# Mutating an antibody against a bacterial KaiB domain-containing protein

Our target was a bacterial KaiB domain-containing protein, with this sequence: MCKQYQLKLYVTGDTPRSQRAIANLYRICDQELPGQYQITVIDVTKSPQLAEAEHILVTPTLIKEFPNPVQRIVGDLSDTETVLWGLNIGISFKQD

Our starting binder was an antibody Fv, its heavy (H:) and light (L:) chains each numbered sequentially: VH: EVQLQQSGAELVKPGASVKISCKASGYTFTSYQINWVKQSRGKSLEWIGYIFTDTGHTNYNQRFKGKATLTVDKSSSTAYIQLNSLTSEDSAVYYCARGFFINIYTMAYWGQGTSVTVSS VL: DIVMTQTTSSLSASLGDRVTISCRASQDIDGFLNWYQQKPDGTVKLLLYYADILQSGVPSRFSGSGSGTDYSLTISNLEPEDIATYYCQQTSSAPSTFGGGTKLEIK

Predicted structure:
């Protein structure tokens, strides 16, 4: 599918914090972007060079790589509106 | 040891409903999602949907919306699939499988399967 | 939906042989491809995930390769326990989808 949101979630190992971030991300995307997203989860303990290349200083970190602009948010993604506003998802076209 | 124990085979009439259980052990049930898969005789595997076991959040393959309902009971570490308005096309083996944290569709551990036969 | 195609539905080989099972996706899945083994009794086991990463407890005679749309599972040094049907699965996007399966028989 063209025009899908491309999302990368960087986590540190299989921990409760990582599990919460993954669950929250899928919940938000299934509710707000049904069928319009692709999520890649990156475990920085297994791919440290990928984390270094993106300058990941803390985890969880979510990066929206597409559509432009590229944006980031840190934390366990528990608040839907914070995630949507932080990544400019769907809300920027309704502002005003 | 991670185990997913499913309920036994079902023989049901058209139009009925059935509920299959999947009891998990050997891990923290609320930490991982459960996927459900259908396999009709002589056919491939079809993904039905997943459920996040802590929150109850579900996502379904469009083909199974209205047919399948996924639920969990956290207190018994058990996931369920309910199949409604059964027809002969619903006759299949149904599997539950625990997801994988890095990719929720990756099914690392499978239940033994539950055969459902719909006949008049 | 992403269609997964295993063009070989049945394959016959001798003990000790090396076999390769192919899987093709209808679009680029960026390595998000798993392989499963289903024994005749219905038991299903994850063999490989992300195209080439071996699941814990799976013998090293199983290996995977591929990228983009074309993937393969290789079984070296076939053993009697390898009698099974092998399925690929894409995990790139919902709905997750499986190939039609390749049944391996040993002569």
């Amino acid at each position: 599918m063209c025009k899908q949101y491309q999302l990368k979630l960087y986590v540190t190992g299989d921990t409760p914090r990582s599990q919460r971030a993954i669950a929250n991300l899928y919940r938000i995307c299934d509710q707000e972007l049904p069928g319009q997203y692709q999520i890649t989860v990156i475990d920085v303990t297994k791919s440290p060079q990928l984390a270094e290349a993106e300058h990941i200083l803390v985890t969880p970190t979510l990066i929206k790589e597409f559509p432009n602009p590229v944006q980031r948010i840190v934390g366990d993604l528990s608040d839907t509106e914070t995630v949507l506003w932080g990544l400019n998802i769907g809300i920027s076209f309704k502002q005003d | 040891e991670v185990q997913l124990q499913q309920s036994g085979a079902e023989l049901v009439k058209p139009g009925a409903s059935v509920k299959i259980s999947c009891k998990a052990s050997g891990y923290t049930f609320t930490s991982y999602q459960i996927n459900w898969v259908k396999q009709s005789r002589g056919k491939s595997l079809e993904w039905i949907g997943y459920i996040f076991t802590d929150t109850g959040h579900t996502n379904y393959n469009q083909r199974f919306k209205g047919k399948a309902t996924l639920t969990v009971d956290k207190s018994s570490s058990t996931a369920y699939i309910q199949l409604n308005s059964l027809t002969s096309e619903d006759s299949a083996v149904y599997y539950c499988a625990r997801g994988f944290f890095i990719n929720i569709y990756t099914m690392a551990y499978w239940g033994q399967g539950t055969s459902v036969t719909v006949s008049s | 939906d992403i269609v997964m195609t295993q063009t070989t539905s049945s394959l016959s080989a001798s003990l000790g042989d090396r076999v390769t099972i192919s899987c093709r996706a209808s679009q680029d899945i960026d390595g998000f491809l798993n392989w499963y083994q289903q024994k005749p009794d219905g038991t299903v086991k994850l063999l490989l995930y992300y195209a080439d990463i071996l699941q814990s407890g799976v013998p090293s005679r199983f290996s995977g390769s591929g990228s983009g749309t074309d993937y393969s599972l290789t079984i070296s040094n076939l053993e009697p326990e390898d009698i099974a049907t092998y399925y690929c699965q894409q995990t790139s996007s919902a709905p997750s989808t499986f190939g039609g399966g390749t049944k391996l028989e040993i002569k």

None of these binders was ever made or tested, so every structure and binding effect here is a prediction.

## H:Y32H

Let's begin in CDR-H1, where H:Y32 lay against the target's D14 and hydrogen-bonded to it. After its mutation to histidine, predicted binding deteriorated sharply relative to the starting design, our incumbent.

Histidine still made the hydrogen bond but lost the packing, and neighbouring H:S31 now bonded to target Q19 through its backbone. A hydrogen bond alone was apparently no substitute for tyrosine's fit.

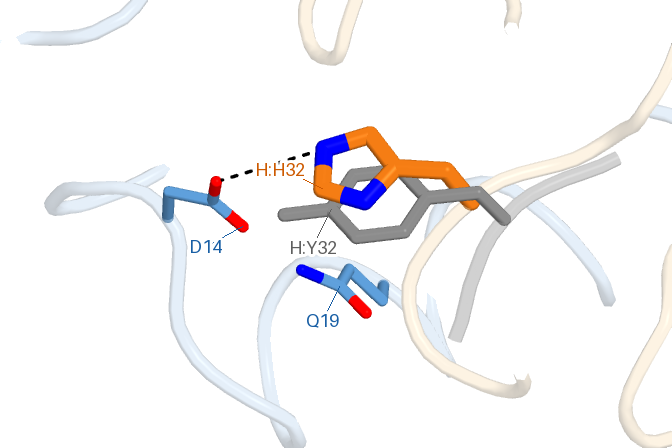
H:Y32H is shown beside target D14 and Q19, with the old side chain gray, the new one orange and target residues blue. Only one of the repeated predictions is pictured each time, with dashes for its possible hydrogen bonds; only those that persist from model to model count as bonds in the text.

## H:H57N

In CDR-H2, H:H57 rested on target R27 and D30, with a hydrogen bond to D30. This variant put asparagine there. Computed against the incumbent, the outcome was strongly negative for binding.

No reliable pose emerged, so I can't give you new contacts. Possibly the smaller amide could not cover this stretch of helix as the ring had.

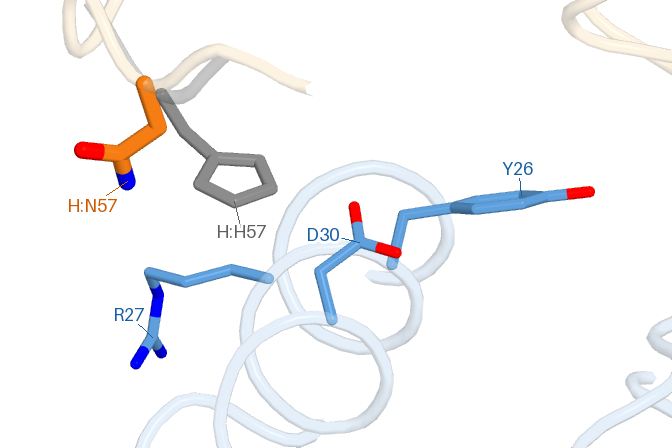
The H:H57N variant is laid onto the earlier pose, near target Y26, R27 and D30.

## L:F32N

Over in CDR-L1, asparagine replaced L:F32, which had leaned on T40 in a target strand. In predicted binding, the advantage went to the incumbent by a wide margin.

Notice that asparagine hydrogen-bonded to T40, and L:D30 gained a salt bridge to target K8. Meanwhile, H:F101 lost touch with target I22. The new polar contacts probably could not repay the lost packing.

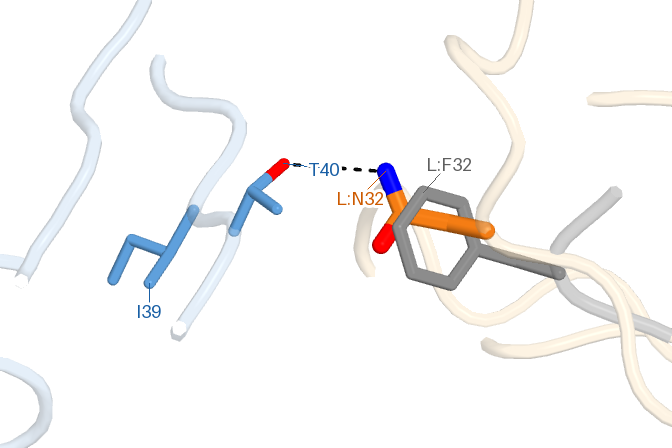
L:F32N appears with target I39 and T40.

## H:Y32F

H:Y32F removed just the hydroxyl from the tyrosine that had packed against and bonded to target D14. Modelled binding deteriorated, though less severely than with histidine.

Phenylalanine only grazed D14. Taken together, these two variants suggested that the position needed both a well-seated ring and a hydrogen-bonding group, which tyrosine supplied in one side chain.

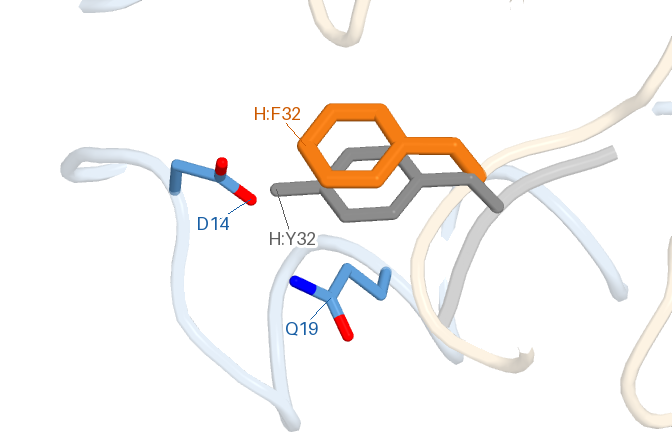
H:Y32F is drawn beside target D14 and Q19.

## H:Y50W

H:Y50, in CDR-H2, had a hydrogen bond to target D30, and here it became tryptophan. The computed comparison with the incumbent came out heavily negative for binding.

The complex could not be placed with confidence. Tryptophan can donate a hydrogen bond too, but from a different spot on a bulkier ring, which may have been unable to meet D30.

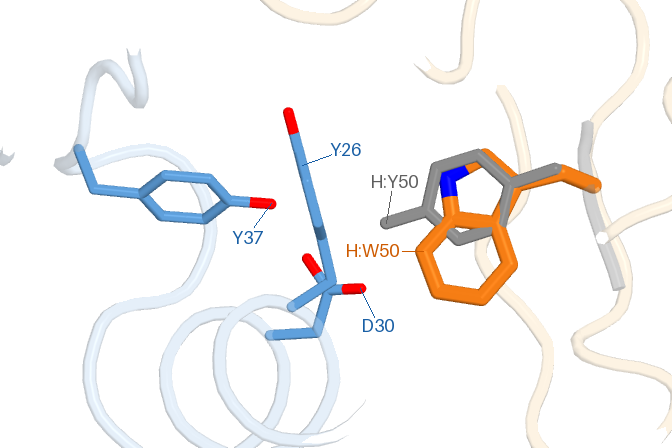
The H:Y50W variant is superimposed on the earlier pose, with target Y26, D30 and Y37.

## H:I102W

Now to CDR-H3, where H:I102 lay along target V41, I42 and D43. With tryptophan in its place, the predicted binding advantage belonged firmly to the incumbent.

The variant's pose was uncertain. One plausible reading is that a compact, branched side chain fitted against this strand, whereas a broad double ring had too little room.

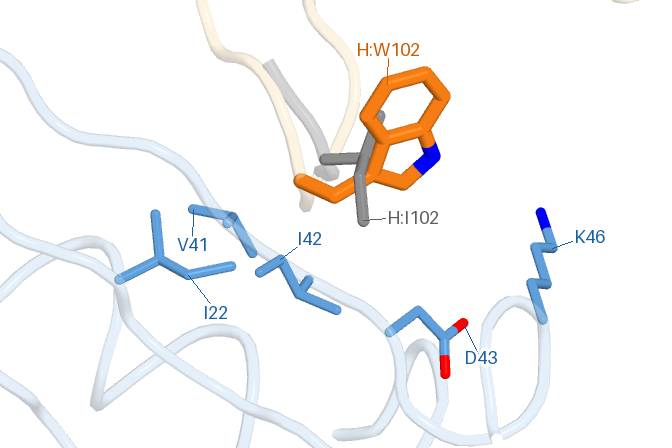
H:I102W is shown with target I22, V41, I42, D43 and K46.

## H:I104W

Further along that loop, tryptophan replaced H:I104, which had sat against Y26 on the target's helix. Predicted binding deteriorated greatly after this mutation.

The antibody adopted a different pose, in which the tryptophan made no consistent contact with the target. Its bulk may have been incompatible with the original arrangement.

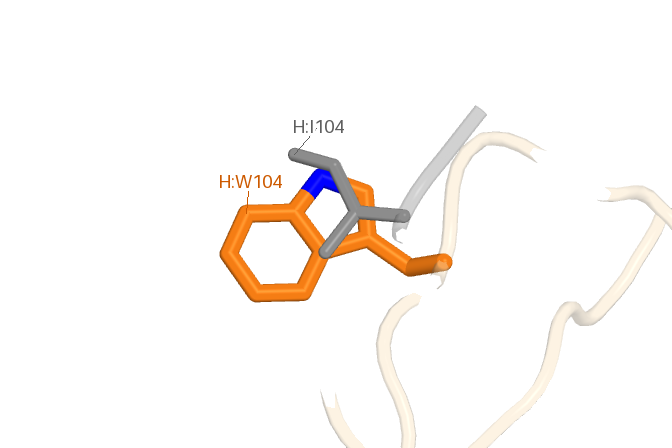
H:I104W is shown with the old binder laid onto the new pose and no target residue near enough to draw.

## H:I102F

This variant put phenylalanine in place of H:I102, the isoleucine alongside target V41, I42 and D43. Computed against the incumbent, the effect on binding was strongly negative.

There was no dependable pose to inspect. With both aromatic replacements faring poorly, I would infer that hydrophobicity was not enough here, and that shape mattered.

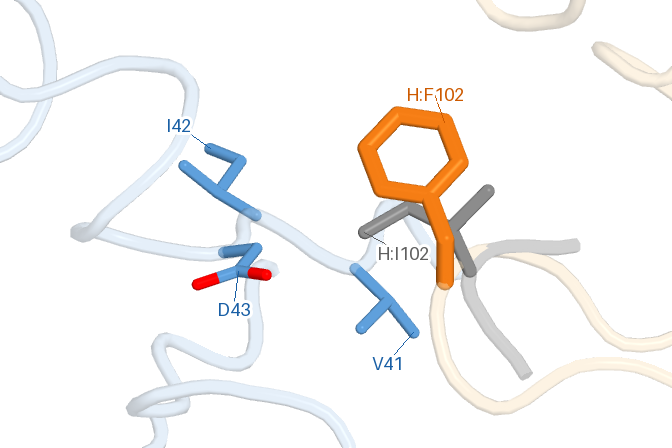
H:I102F appears with target V41, I42 and D43.

## L:S92T

In CDR-L3, L:S92 had hydrogen-bonded to Q38 on a target strand. Mutation to threonine kept the hydroxyl and added a methyl group. In predicted binding, the advantage went to the variant, which became the incumbent.

Curiously, threonine merely brushed Q38, and the hydrogen bond was gone. The contacts did not explain the gain. A branched side chain might have steadied the loop, but that is conjecture.

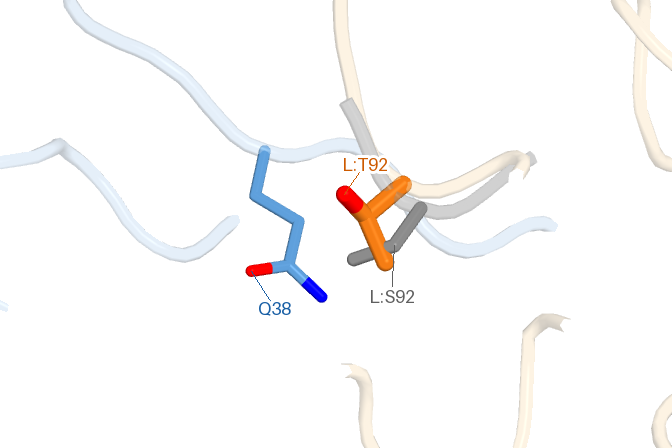
L:S92T is drawn next to target Q38.

## H:F101Y

With L:S92T carried forward, H:F101 in CDR-H3 nestled among target V11, G13, D14, I22 and D43. H:F101Y gave its ring a hydroxyl. Predicted binding improved, and this variant, carrying both mutations, took over as incumbent.

Tyrosine still touched G13, D14, I22 and D43, and added a hydrogen bond to D43. Contact with V11 dropped away, as did that between H:I102 and target V41. Offering the carboxylate a donor while preserving most of the ring's packing probably outweighed those losses.

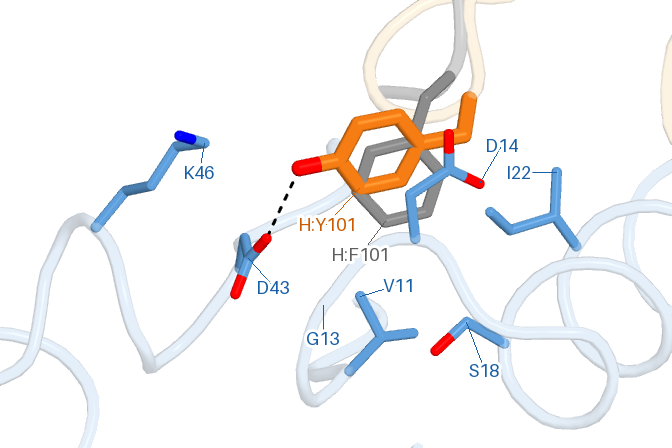
H:F101Y is shown among target V11, G13, D14, S18, I22, D43 and K46.

## H:Y101N

That tyrosine, seated against target G13, D14 and I22 and bonded to D43, was then mutated to asparagine. The computed outcome against the incumbent was sharply negative for binding.

Asparagine hydrogen-bonded to D14 and still touched I22, but reached neither G13 nor D43. The pose shifted, and H:S31 lost its bond to target Q19. The ring had seemingly helped hold the surrounding interface in register.

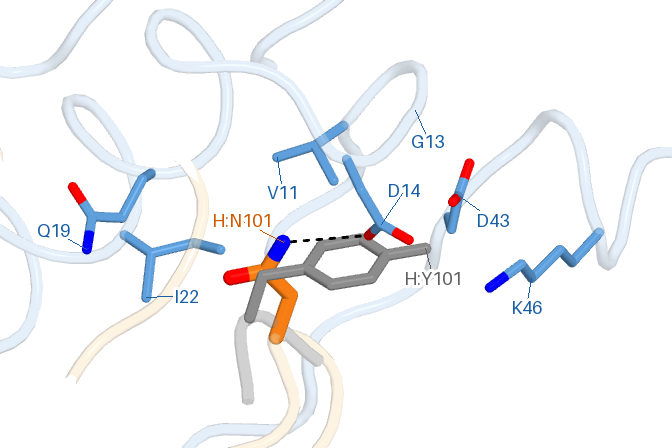
H:Y101N appears among target V11, G13, D14, Q19, I22, D43 and K46.

## H:Y50H

Back in CDR-H2, histidine replaced H:Y50, a hydrogen-bond partner of target D30. The incumbent held a large advantage in modelled binding.

The prediction did not settle on a trustworthy pose. Histidine is shorter than tyrosine, so its ring nitrogens may have fallen short of the aspartate.

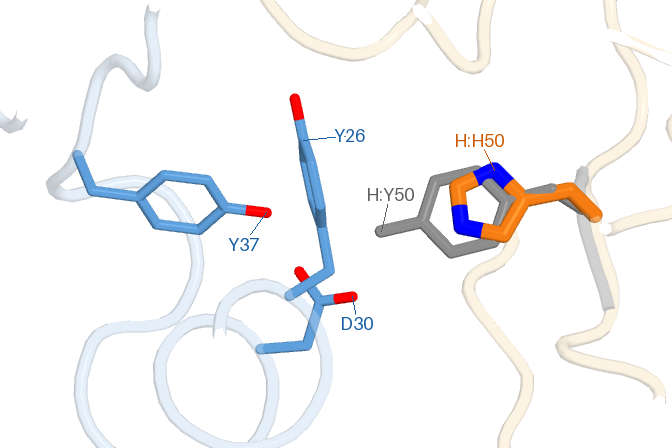
The H:Y50H variant is laid onto the earlier pose, beside target Y26, D30 and Y37.

## H:Y101K

Recall that H:Y101 touched target G13 and I22 as well as the acidic D14 and D43. H:Y101K put a positive charge there. Expected binding deteriorated steeply.

No convincing pose was found, so we had no evidence of a salt bridge. As with asparagine, the likely trouble was the missing ring, whose flat surface a flexible lysine could not reproduce.

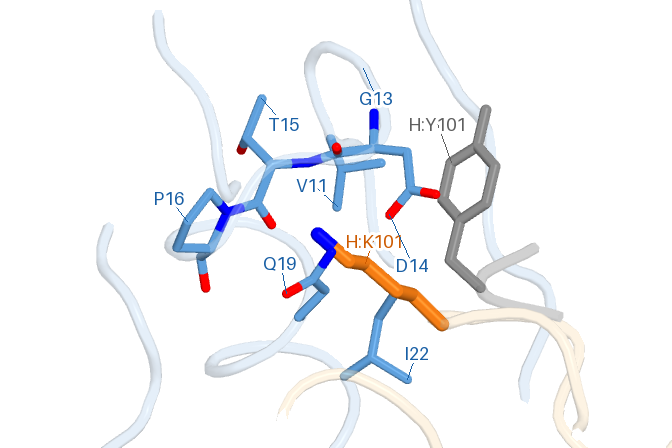
The H:Y101K variant is overlaid on the earlier pose, with target V11, G13, D14, T15, P16, Q19 and I22.

## H:I104F

H:I104F exchanged the isoleucine resting on target Y26 for phenylalanine. Set against the incumbent, the computed result was very negative for binding.

You might have pictured the two rings stacking, but the binding geometry remained unresolved. Together with the tryptophan result, this suggested that the space beside Y26 was poorly shaped for an aromatic side chain.

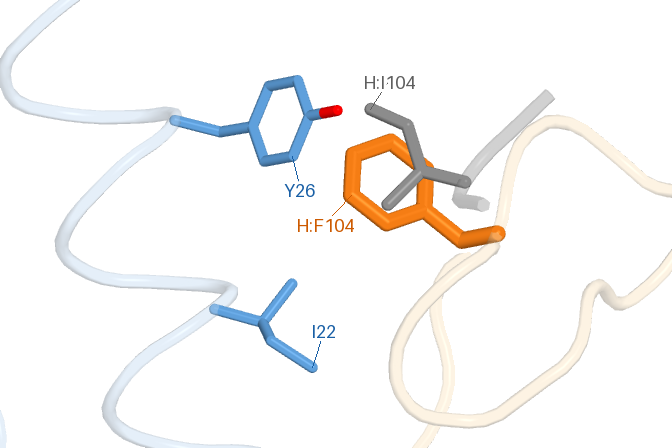
The H:I104F variant is placed on the earlier pose, near target I22 and Y26.

## H:Y50R

Here arginine took the place of H:Y50, whose hydrogen bond went to the negatively charged target D30. Predicted binding favored the incumbent by far.

This variant had no reliable pose either. Tryptophan, histidine and arginine can all donate hydrogen bonds, so tyrosine's particular reach and shape probably counted for more than a donor or a complementary charge.

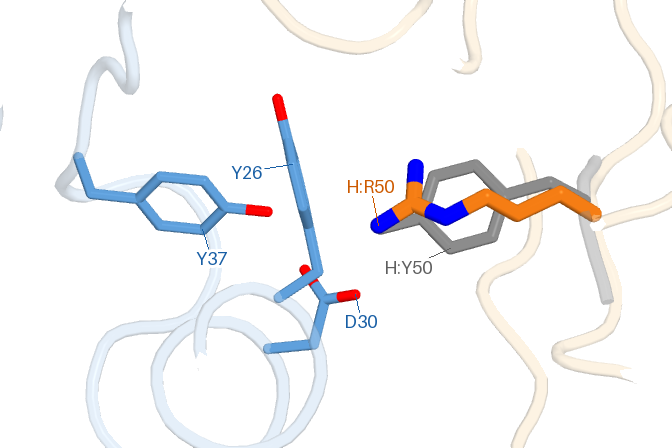
The H:Y50R variant is superimposed on the earlier pose, with target Y26, D30 and Y37.

## H:I104G

H:I104G removed altogether the side chain that had met target Y26. After this mutation, computed binding deteriorated drastically.

The pose was too uncertain to read contacts from. Glycine would have offered Y26 little to lean on, and it may also have loosened CDR-H3. Making room was evidently no more helpful than adding bulk.

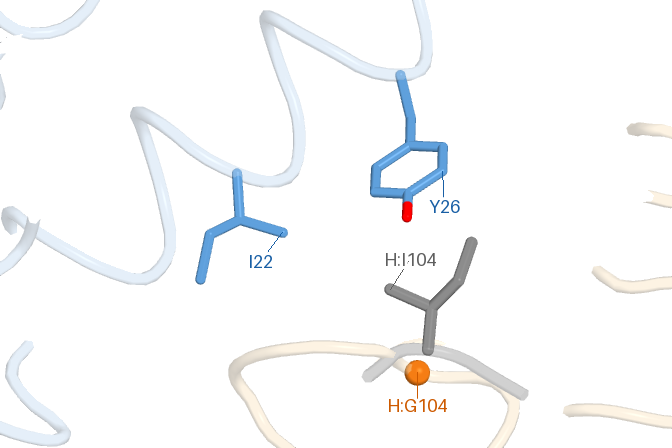
The H:I104G variant is laid onto the earlier pose, beside target I22 and Y26.

## H:I104L

H:I104L swapped the isoleucine against target Y26 for its isomer, leucine. Computed against the incumbent, the outcome was strongly negative for binding.

Leucine still lay against Y26, and H:N59 even gained a hydrogen bond to target D30, while H:Y101 lost contact with target G13. Such modest changes hardly explained so large a drop. Perhaps isoleucine's branch next to the backbone, absent from every replacement tried, helped shape the loop.

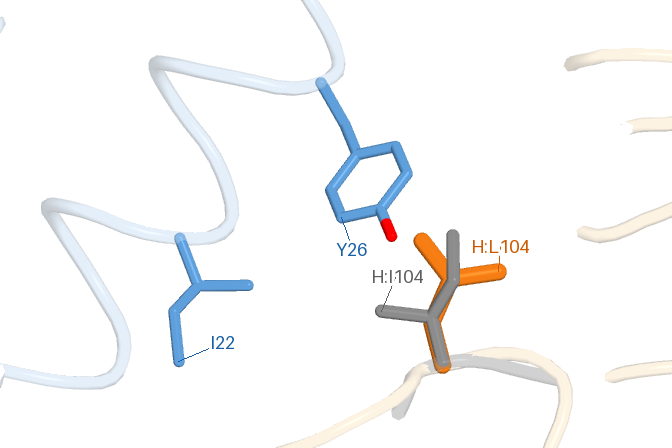
H:I104L is drawn with target I22 and Y26.

## L:S92T with H:F101Y

So the best design overall carried L:S92T and H:F101Y. It was predicted to bind better than the starting antibody, and its interface was modelled with confidence.

Here is its sequence: VH: EVQLQQSGAELVKPGASVKISCKASGYTFTSYQINWVKQSRGKSLEWIGYIFTDTGHTNYNQRFKGKATLTVDKSSSTAYIQLNSLTSEDSAVYYCARGFYINIYTMAYWGQGTSVTVSS VL: DIVMTQTTSSLSASLGDRVTISCRASQDIDGFLNWYQQKPDGTVKLLLYYADILQSGVPSRFSGSGSGTDYSLTISNLEPEDIATYYCQQTTSAPSTFGGGTKLEIK

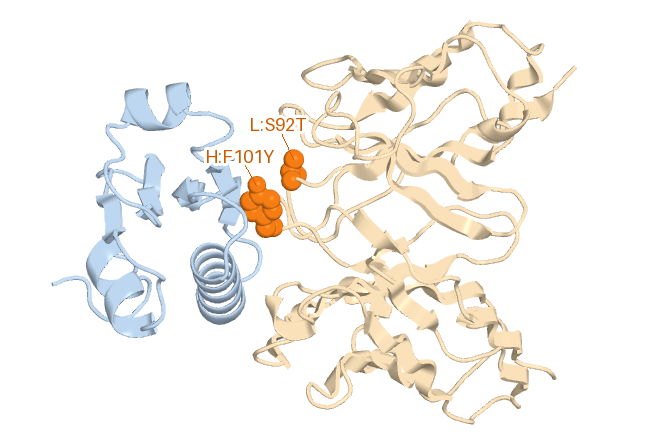
The whole final complex shows the target in pale blue, the binder in pale orange, and the L:S92T and H:F101Y side chains as orange spheres.

What, then, did this target want from a binder? Around its D14 loop, the predictions favored tyrosines that both packed and hydrogen-bonded to an aspartate: H:Y32 for target D14, and H:Y101 for target D43. Along its helix, they favored keeping H:Y50 and H:H57 as partners for target D30, and specifically isoleucine at H:104 against target Y26. H:S31, H:F52 and H:N59 also met that helix, but were never varied.

Along the target's strands, the predictions preferred compact isoleucine at H:102, a phenylalanine ring at L:32 against target T40, and threonine over serine at L:92, for reasons that remained unclear.

As for what to avoid, they argued against putting aromatics in place of H:I102 or H:I104, trading interface rings for small polar groups, and swapping tyrosines for positive charges just because an aspartate lay nearby. They favored small additions to side chains that already fitted.